# Tuning a miniprotein binder against a bacterial thioesterase

The surface this binder covers on its target, a bacterial thioesterase, consists of an exposed β-strand edge, the helix beside it and the neighboring loops.

Target sequence: MDKILKDFNFIIDIKVDWGDMDALQHVNNIEYFKYFQTARIAYFENINSGDLFAESRISTILGSTQCKFIYPLFYPDSISVGVRVESMADQYFTMKYEVKSHNHQRLVAIGDAKVVAFDYVNNVKTSIPDEVRNTIIGFEKTKVQILGKSSS

Starting binder: SRRLRYYIAVARFRARRTRDPRVRNFYYGVAALLQSFLDAGNDDDVEVYNSLYDPDGNELASFYIRIR

The predicted pose of the binder on its target:
Amino acid sequence: MDKILKDFNFIIDIKVDWGDMDALQHVNNIEYFKYFQTARIAYFENINSGDLFAESRISTILGSTQCKFIYPLFYPDSISVGVRVESMADQYFTMKYEVKSHNHQRLVAIGDAKVVAFDYVNNVKTSIPDEVRNTIIGFEKTKVQILGKSSS
Amino acid sequence: SRRLRYYIAVARFRARRTRDPRVRNFYYGVAALLQSFLDAGNDDDVEVYNSLYDPDGNELASFYIRIR
Repeated sequence: MDKILKDFNFIIDIKVDWGDMDALQHVNNIEYFKYFQTARIAYFENINSGDLFAESRISTILGSTQCKFIYPLFYPDSISVGVRVESMADQYFTMKYEVKSHNHQRLVAIGDAKVVAFDYVNNVKTSIPDEVRNTIIGFEKTKVQILGKSSS
Repeated sequence: SRRLRYYIAVARFRARRTRDPRVRNFYYGVAALLQSFLDAGNDDDVEVYNSLYDPDGNELASFYIRIR
């Protein structure tokens, strides 16, 4: 309980909307993935205020994901979503998420994702730009595990 | 793409068959997540592992796929 969000340097608050709930009075599980997306966007805005991805004509796509749904969310509530980069390879990085309910003071969900750097001009996976890589590593203060060393 | 559409159908089928609203919500969430992969055109090296627990830590449902 007291360890929720402790490993996260970047945390945002999101208000649960009444429209996020399904007919069964729970927040629909699809909304959790939208919360993750919101947190991921905010993370990169926070560390990369100059639109470094856009300048490189490189964006990101979701390659894989896991989500463990632990406690249901209800309206009204607010949540804190922690997001961090756990590891980096040449063409992708992994992110971790934790979601805490304010009303219940409980861990609601744990997630992770593999995020792939993608060149939308040439429609192909590509290397993470060095400036982006270095910015992430600097923000996470060397807690990021570097993968794929043997090829680069 | 055919594998993703198949698994979307499986998730929706499981959602319709359960009487537990938490499990139904879970499987519809899985279907929507897989749909987002399909919409993005990302149909190789896809891995999804979702699990649902009650407050006591008992697993209520899970869904795992890997597409290579």

The binder's first strand pairs with the target's strand around T65, C67 and F69, while its second helix lies across the target's L24, I30 and F33. Every structure and effect on binding here is computed by a prediction model, not measured. Each mutant is compared with the baseline, the best design up to that point, and mutations always refer to the binder.

## L33R and Y53R

Which direction does predicted binding move with L33R and Y53R? Downward.

In the baseline, the binder's helix residue L33 rests on the target's F33 and T65, and its strand residue Y53 lies against the target's K68. The mutant cannot be placed reliably. Arginine could be unwelcome beside either a phenyl ring or a positive lysine, but the two effects cannot be separated.

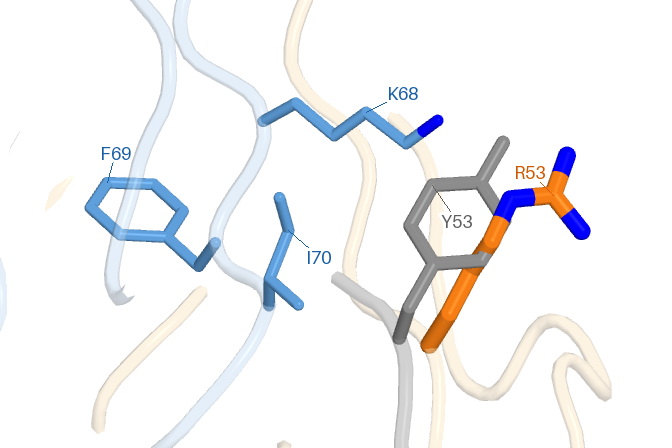
Y53R near the target's K68, F69 and I70, overlaid on the baseline pose, with the old side chain gray, the new one orange and target residues blue. Throughout, dashed lines are the polar contacts of just the one model drawn; the discussion ignores those that don't recur across predictions.

## N42D and Y53F

Briefly, what do N42D and Y53F do to predicted binding? They impair it.

The binder's loop residue N42 hydrogen-bonds to the backbone of the target's L62. Aspartate lacks asparagine's donor group, while phenylalanine at 53 lacks tyrosine's hydroxyl. Either loss might matter, and the model offers no dependable complex to inspect.

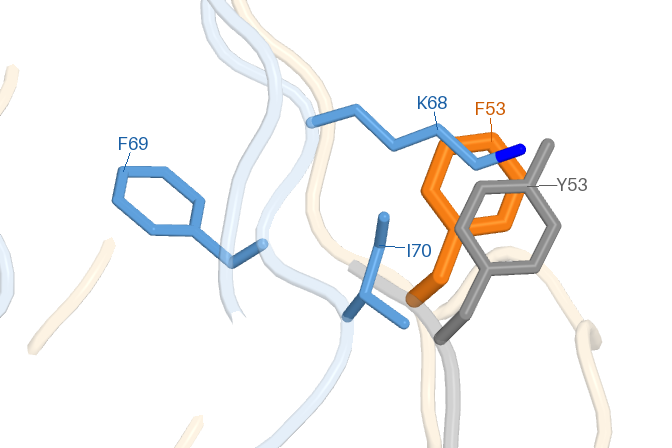
Y53F with the target's K68, F69 and I70.

## L33V and Y49G

In the computational model, do L33V and Y49G tighten or loosen the complex? They tighten it, and this mutant becomes the baseline.

The binder's V33 still touches the target's F33 but no longer T65. Glycine at strand position 49 gives up packing on the target's Q66 yet keeps the backbone hydrogen bonds to T65 and C67. The binder's E47 and V48 now reach the target's S64 and T65 respectively, although its D44 loses a salt bridge to the target's K125. Smaller side chains may let the strands settle together.

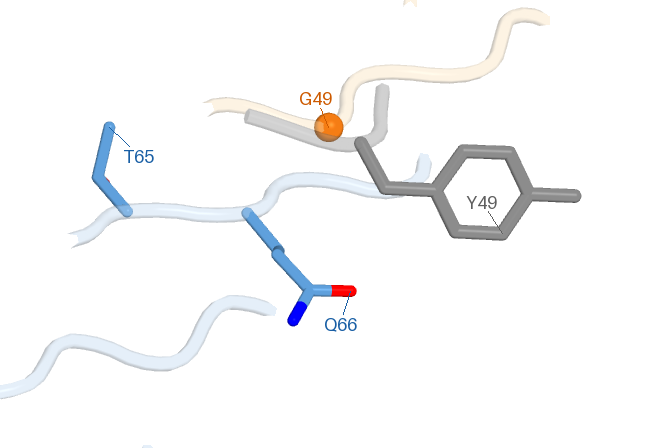
Y49G with the target's T65 and Q66.

## N25D and N50L

Where do N25D and N50L send predicted binding? Sharply upward, so both are carried forward.

At strand position 50, leucine trades a hydrogen bond to the target's C67 backbone for packing against its F33 and C67. In the helix, the binder's D25 keeps a hydrogen bond to the target's N29 backbone but brings negative charge near the target's D22. The binder's L52 also slips off the target's F69. Burying leucine is the more obvious chemical benefit, though neither mutation is tested alone.

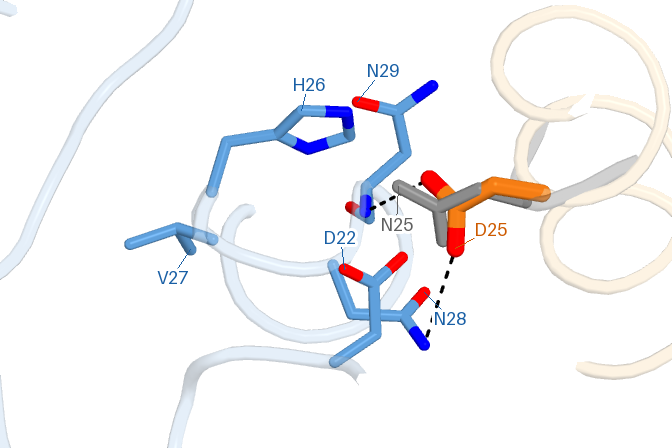
N25D with the target's D22, H26, V27, N28 and N29.

## F37D

What is the expected effect of F37D on binding? It impairs it severely.

The binder's F37 reaches from the helix to cover the target's strand from L62 to T65. With aspartate, the model finds no convincing arrangement. This single mutation suggests that the patch needs a broad side chain and tolerates a small charged one poorly.

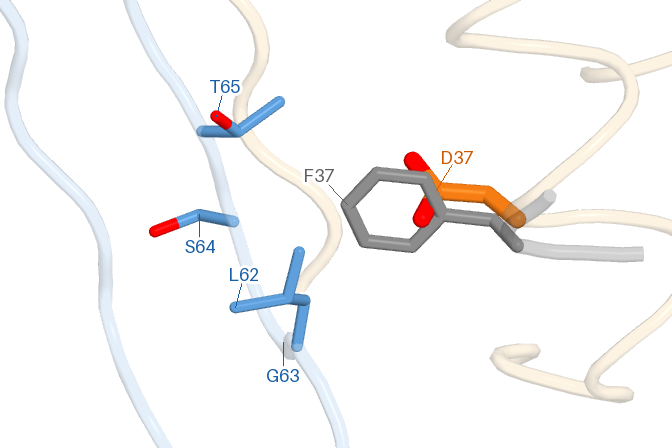
F37D with the target's L62, G63, S64 and T65.

## F26L and G29Y

Do F26L and G29Y tighten or loosen the modelled complex? They loosen it greatly.

Both sit in the binder's helix, where F26 meets the target's F69 and G29 only grazes its I30. The mutant's placement is uncertain. Leucine removes an aromatic pairing, and tyrosine may be too bulky for the space glycine leaves.

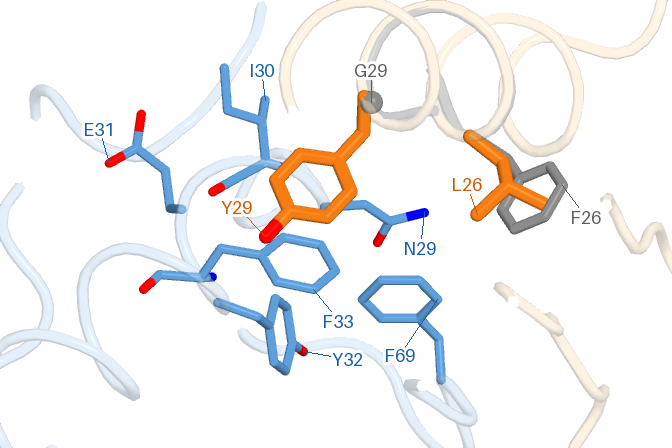
G29Y and F26L overlaid on the baseline pose, with the target's N29 through F33 and F69.

## N42M and S51D

Which way does predicted binding move with N42M and S51D? Nowhere; it stays about flat, and the baseline stands.

Methionine at 42 exchanges the hydrogen bond to the target's L62 for packing on its I61. Aspartate at strand position 51 keeps the backbone bonds to the target's C67 and F69 and adds contact with its K68. These changes may offset each other, or each may matter little.

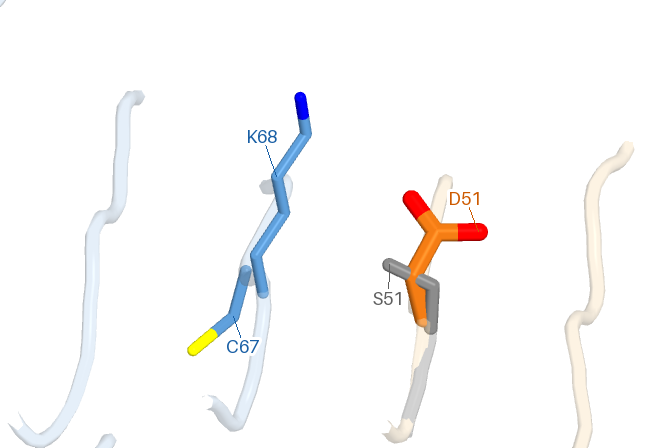
S51D with the target's C67 and K68.

## D25Q and V46H

How do D25Q and V46H affect predicted binding? They impair it badly.

Glutamine at 25 removes the like-charge pairing, hydrogen-bonds to the target's D22 and H26, and touches its L24, but loses the bond to its N29 backbone. On the binder's strand, H46 is as marginal to the target's G63 as valine was. The lost bond or the histidine could be responsible; relieving an apparent repulsion does not guarantee a gain.

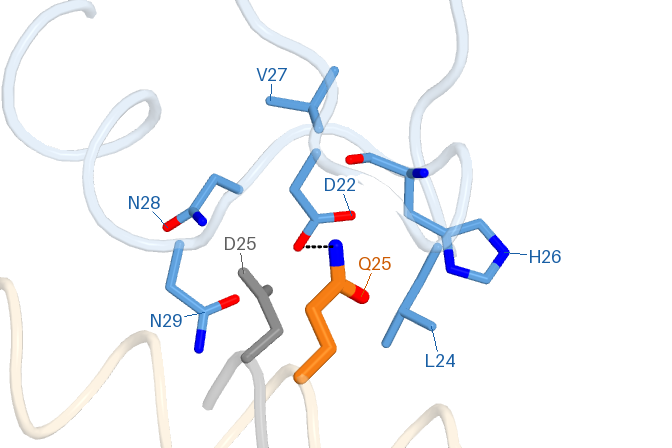
D25Q with the target's D22, L24 and H26 through N29.

## A32F and V46E

In the model, do A32F and V46E tighten or loosen the complex? They loosen it.

Phenylalanine at helix position 32 extends alanine's contact with the target's I30 to its F33, while the binder's E46 hardly reaches the target. The binder's F37 and V48 both leave the target's T65, although its V33 gains that contact. The ring may shift the helix, or glutamate may support the strand less well than valine.

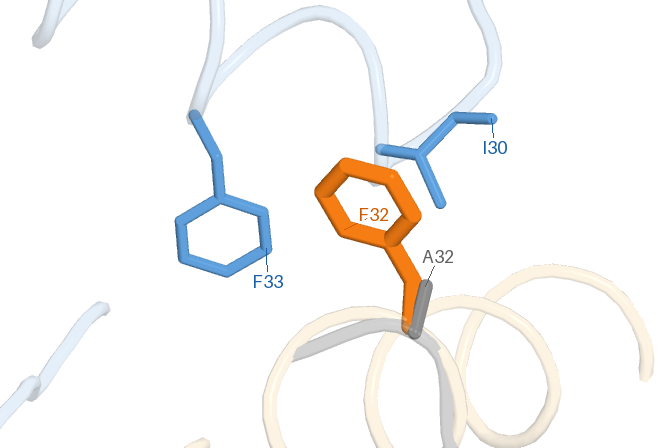
A32F with the target's I30 and F33.

## F37Y and S51E

Which direction does computed binding take with F37Y and S51E? Upward, giving a new baseline.

Tyrosine at 37 still packs on the target's L62 and T65, and adds hydrogen bonds to the S64 and T65 backbone and the T65 side chain. Glutamate at 51 preserves strand pairing and lies against the target's oppositely charged K68. The binder's V33 replaces its V48 in touching the target's T65. A hydroxyl plausibly suits this partly polar patch, but the credit belongs to the pair.

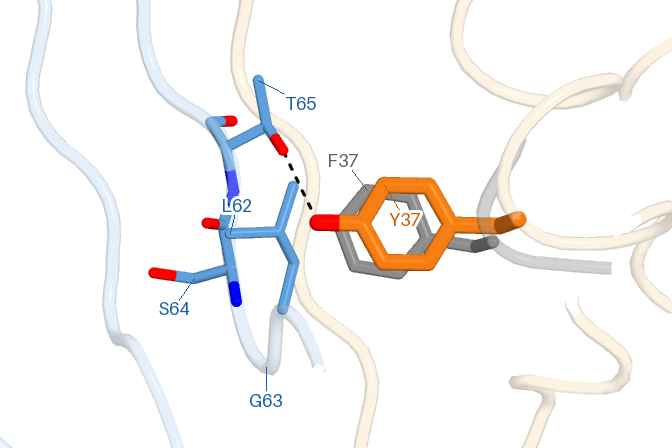
F37Y with the target's L62, G63, S64 and T65.

## V46P and E51D

In brief, what do V46P and E51D mean for predicted binding? They impair it heavily.

The model cannot settle on a complex. The binder's V46 only skims the target's G63, but proline there would remove a backbone donor and could distort the strand. Aspartate also shortens the side chain facing the target's K68.

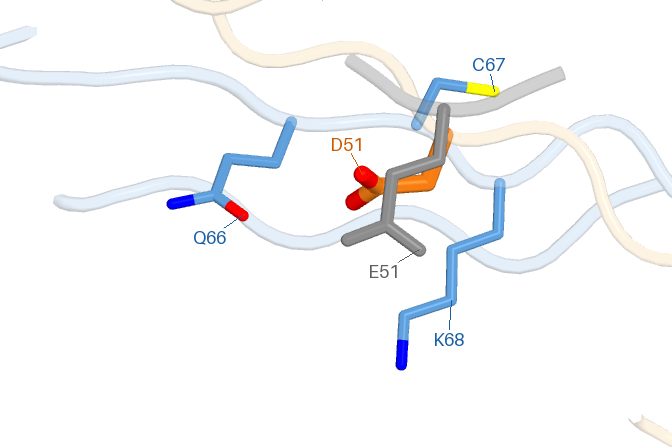
E51D with the target's Q66, C67 and K68.

## E51D and Y53F

Is the modelled complex tighter or looser with E51D and Y53F? Much looser.

Both binder residues still touch the target's K68 and keep their backbone hydrogen bonds, so the contacts do not explain the drop. Each mutation has appeared in another losing pair, though aspartate at 51 also featured in a neutral one.

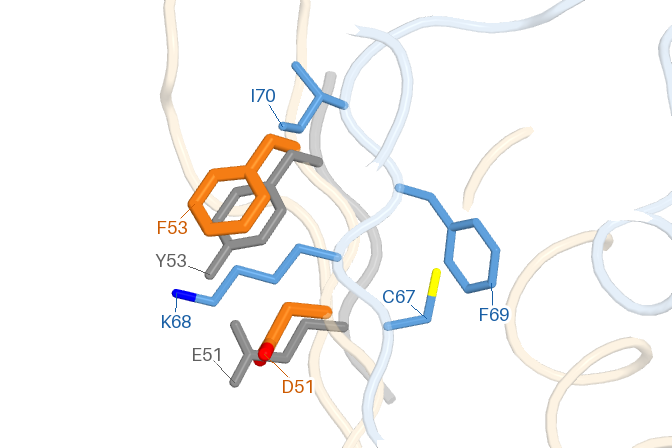
E51D and Y53F with the target's C67, K68, F69 and I70.

## A32L and V48H

Where does predicted binding go with A32L and V48H? Steeply downward.

The binder's A32 sits against the target's I30, and its strand residue V48 just brushes T65. No trustworthy placement emerges for the mutant. Both replacements are larger, so crowding is possible at either site.

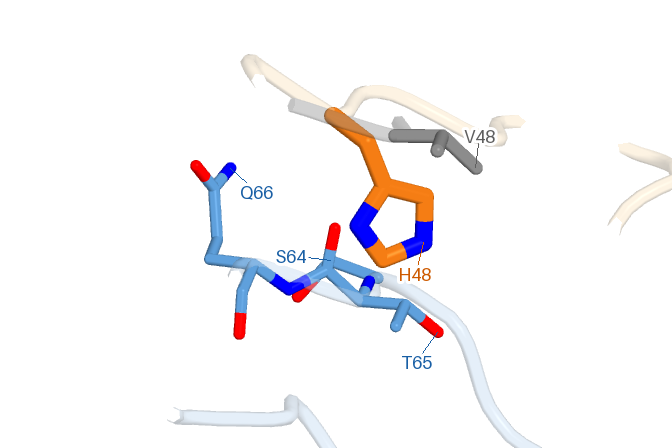
V48H overlaid on the baseline pose, with the target's S64, T65 and Q66.

## D25W and E51I

What do D25W and E51I do to expected binding? They impair it greatly.

Tryptophan at 25 spreads over the target's L24, H26 through N29 and F69, hydrogen-bonding to D22 and to the backbone of V27 instead of N29. Isoleucine at 51 still touches the target's K68, but without a complementary charge. Other contacts shift, with the binder's A32 leaving the target's I30 and its Y37 leaving L62. The bulky ring may gain contacts by displacing the helix.

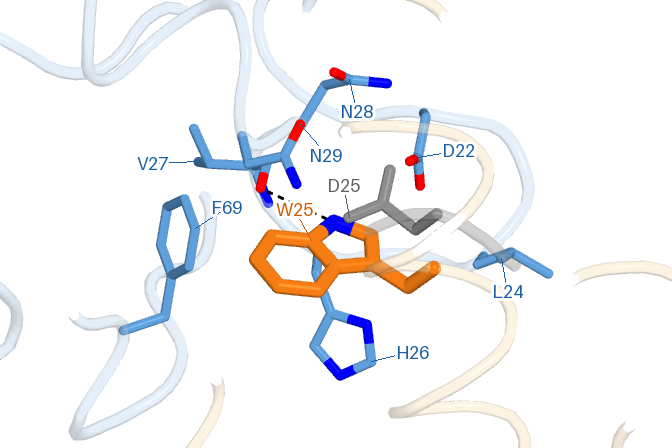
D25W with the target's D22, L24, H26 through N29 and F69.

## D25S and Y53P

Do D25S and Y53P tighten or loosen the computed complex? They loosen it markedly.

The binder's position becomes uncertain. Proline at 53 cannot donate a backbone hydrogen bond, which could disrupt pairing with the target's F69. Serine at 25 may also be too short to reproduce aspartate's contacts with the target's N28 and N29.

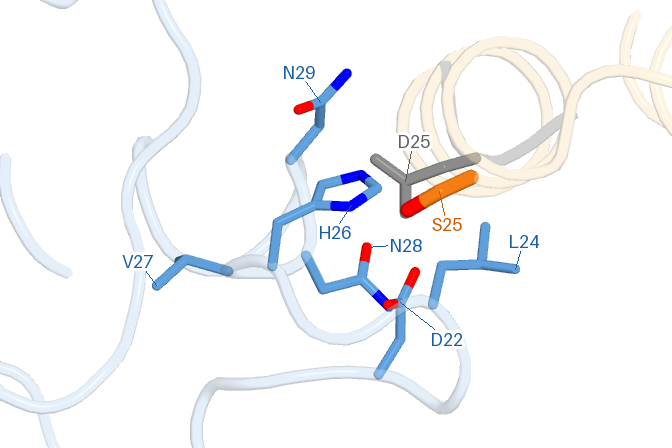
D25S overlaid on the baseline pose, with the target's D22, L24 and H26 through N29.

## N42Y and L52A

Which way do N42Y and L52A move predicted binding? Downward.

Like methionine earlier, tyrosine at 42 swaps the bond to the target's L62 for packing on I61. The binder's A52 now touches the target's F69, its Y37 bonds to the L62 backbone, and its L50 reaches Q66. These mostly favorable-looking changes leave the decline unexplained.

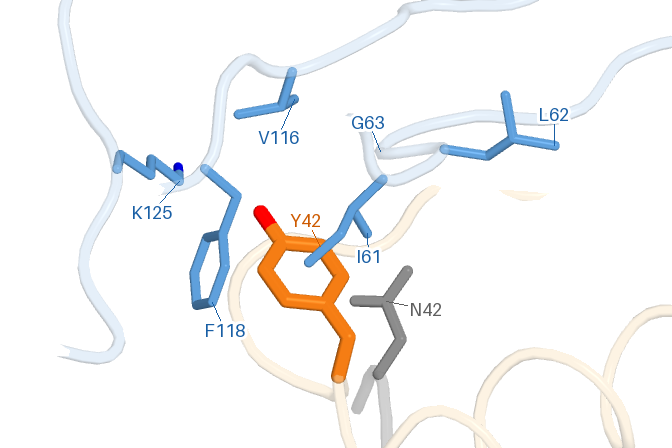
N42Y with the target's I61, L62, G63, V116, F118 and K125.

## A32V

Briefly, what does A32V do to predicted binding? It has essentially no effect, so alanine stays.

Valine touches the target's I30 just as alanine does, and the binder's L50 picks up the target's Q66. There seems to be room for a little extra bulk, but no reward for it.

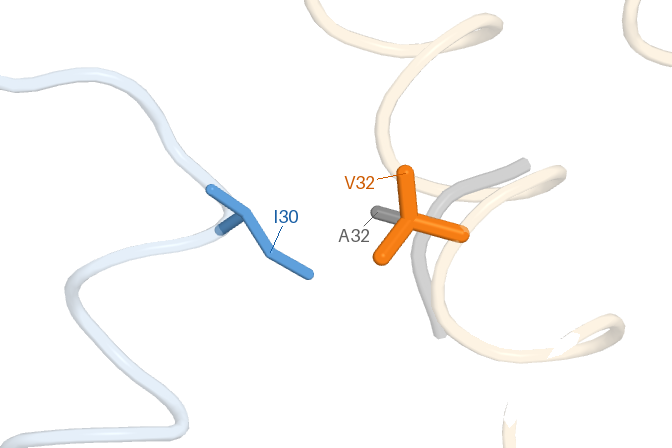
A32V with the target's I30.

## G29A

In the model, does G29A tighten or loosen the complex? It tightens it, and the mutation is kept.

Glycine at this helix position makes no consistent contact, whereas alanine's methyl group nestles against the target's N29 and I30. The binder's L50 again reaches the target's Q66. Alanine probably fills a small gap where tyrosine may have been too large, and it generally stabilizes helices better than glycine.

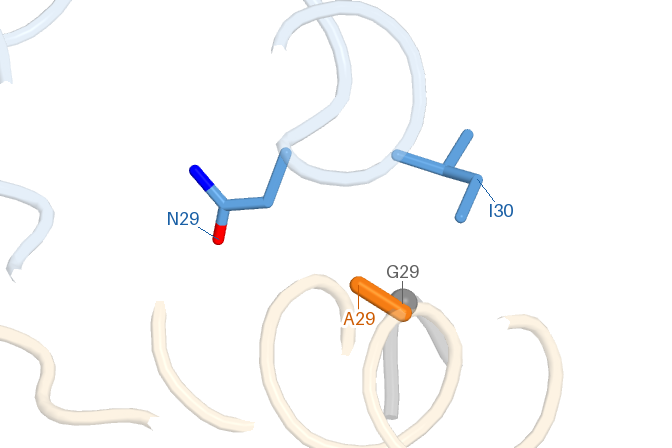
G29A with the target's N29 and I30.

## What this target wants

The best design carries N25D, G29A, L33V, F37Y, Y49G, N50L and S51E. It is predicted to bind far better than the starting binder, with a confidently modelled interface.

Final binder: SRRLRYYIAVARFRARRTRDPRVRDFYYAVAAVLQSYLDAGNDDDVEVGLELYDPDGNELASFYIRIR

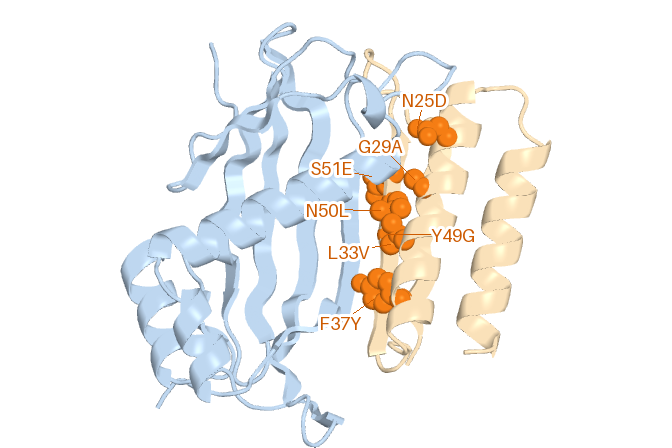
The final complex, with the target pale blue, the binder pale orange and the side chains that differ from the start as orange spheres.

The predictions favor an unbroken strand pairing, with the backbone of binder positions 47, 49, 51 and 53 bonded along the target's G63, T65, C67 and F69. Glycine suffices at 49. A hydrophobic leucine at 50 meets the target's F33 and C67, while glutamate at 51 and tyrosine at 53 flank its K68.

On the binder's helix, they favor an aromatic at 37, with tyrosine able to both cover and hydrogen-bond to the target's strand. Compact side chains suit 29, 32 and 33, facing the target's N29, I30 and F33. The binder's F26 stays against the target's F69, and its D25 holds the target's N29 backbone despite the nearby negative charge.

The predictions disfavor aspartate at 37 most directly. Paired mutations also caution against proline in the binder's strand, large residues at 25, 29 and 32, and replacing V46 or Y53, although none of those effects is isolated. Overall, close fit appears to matter more to the model than added contact.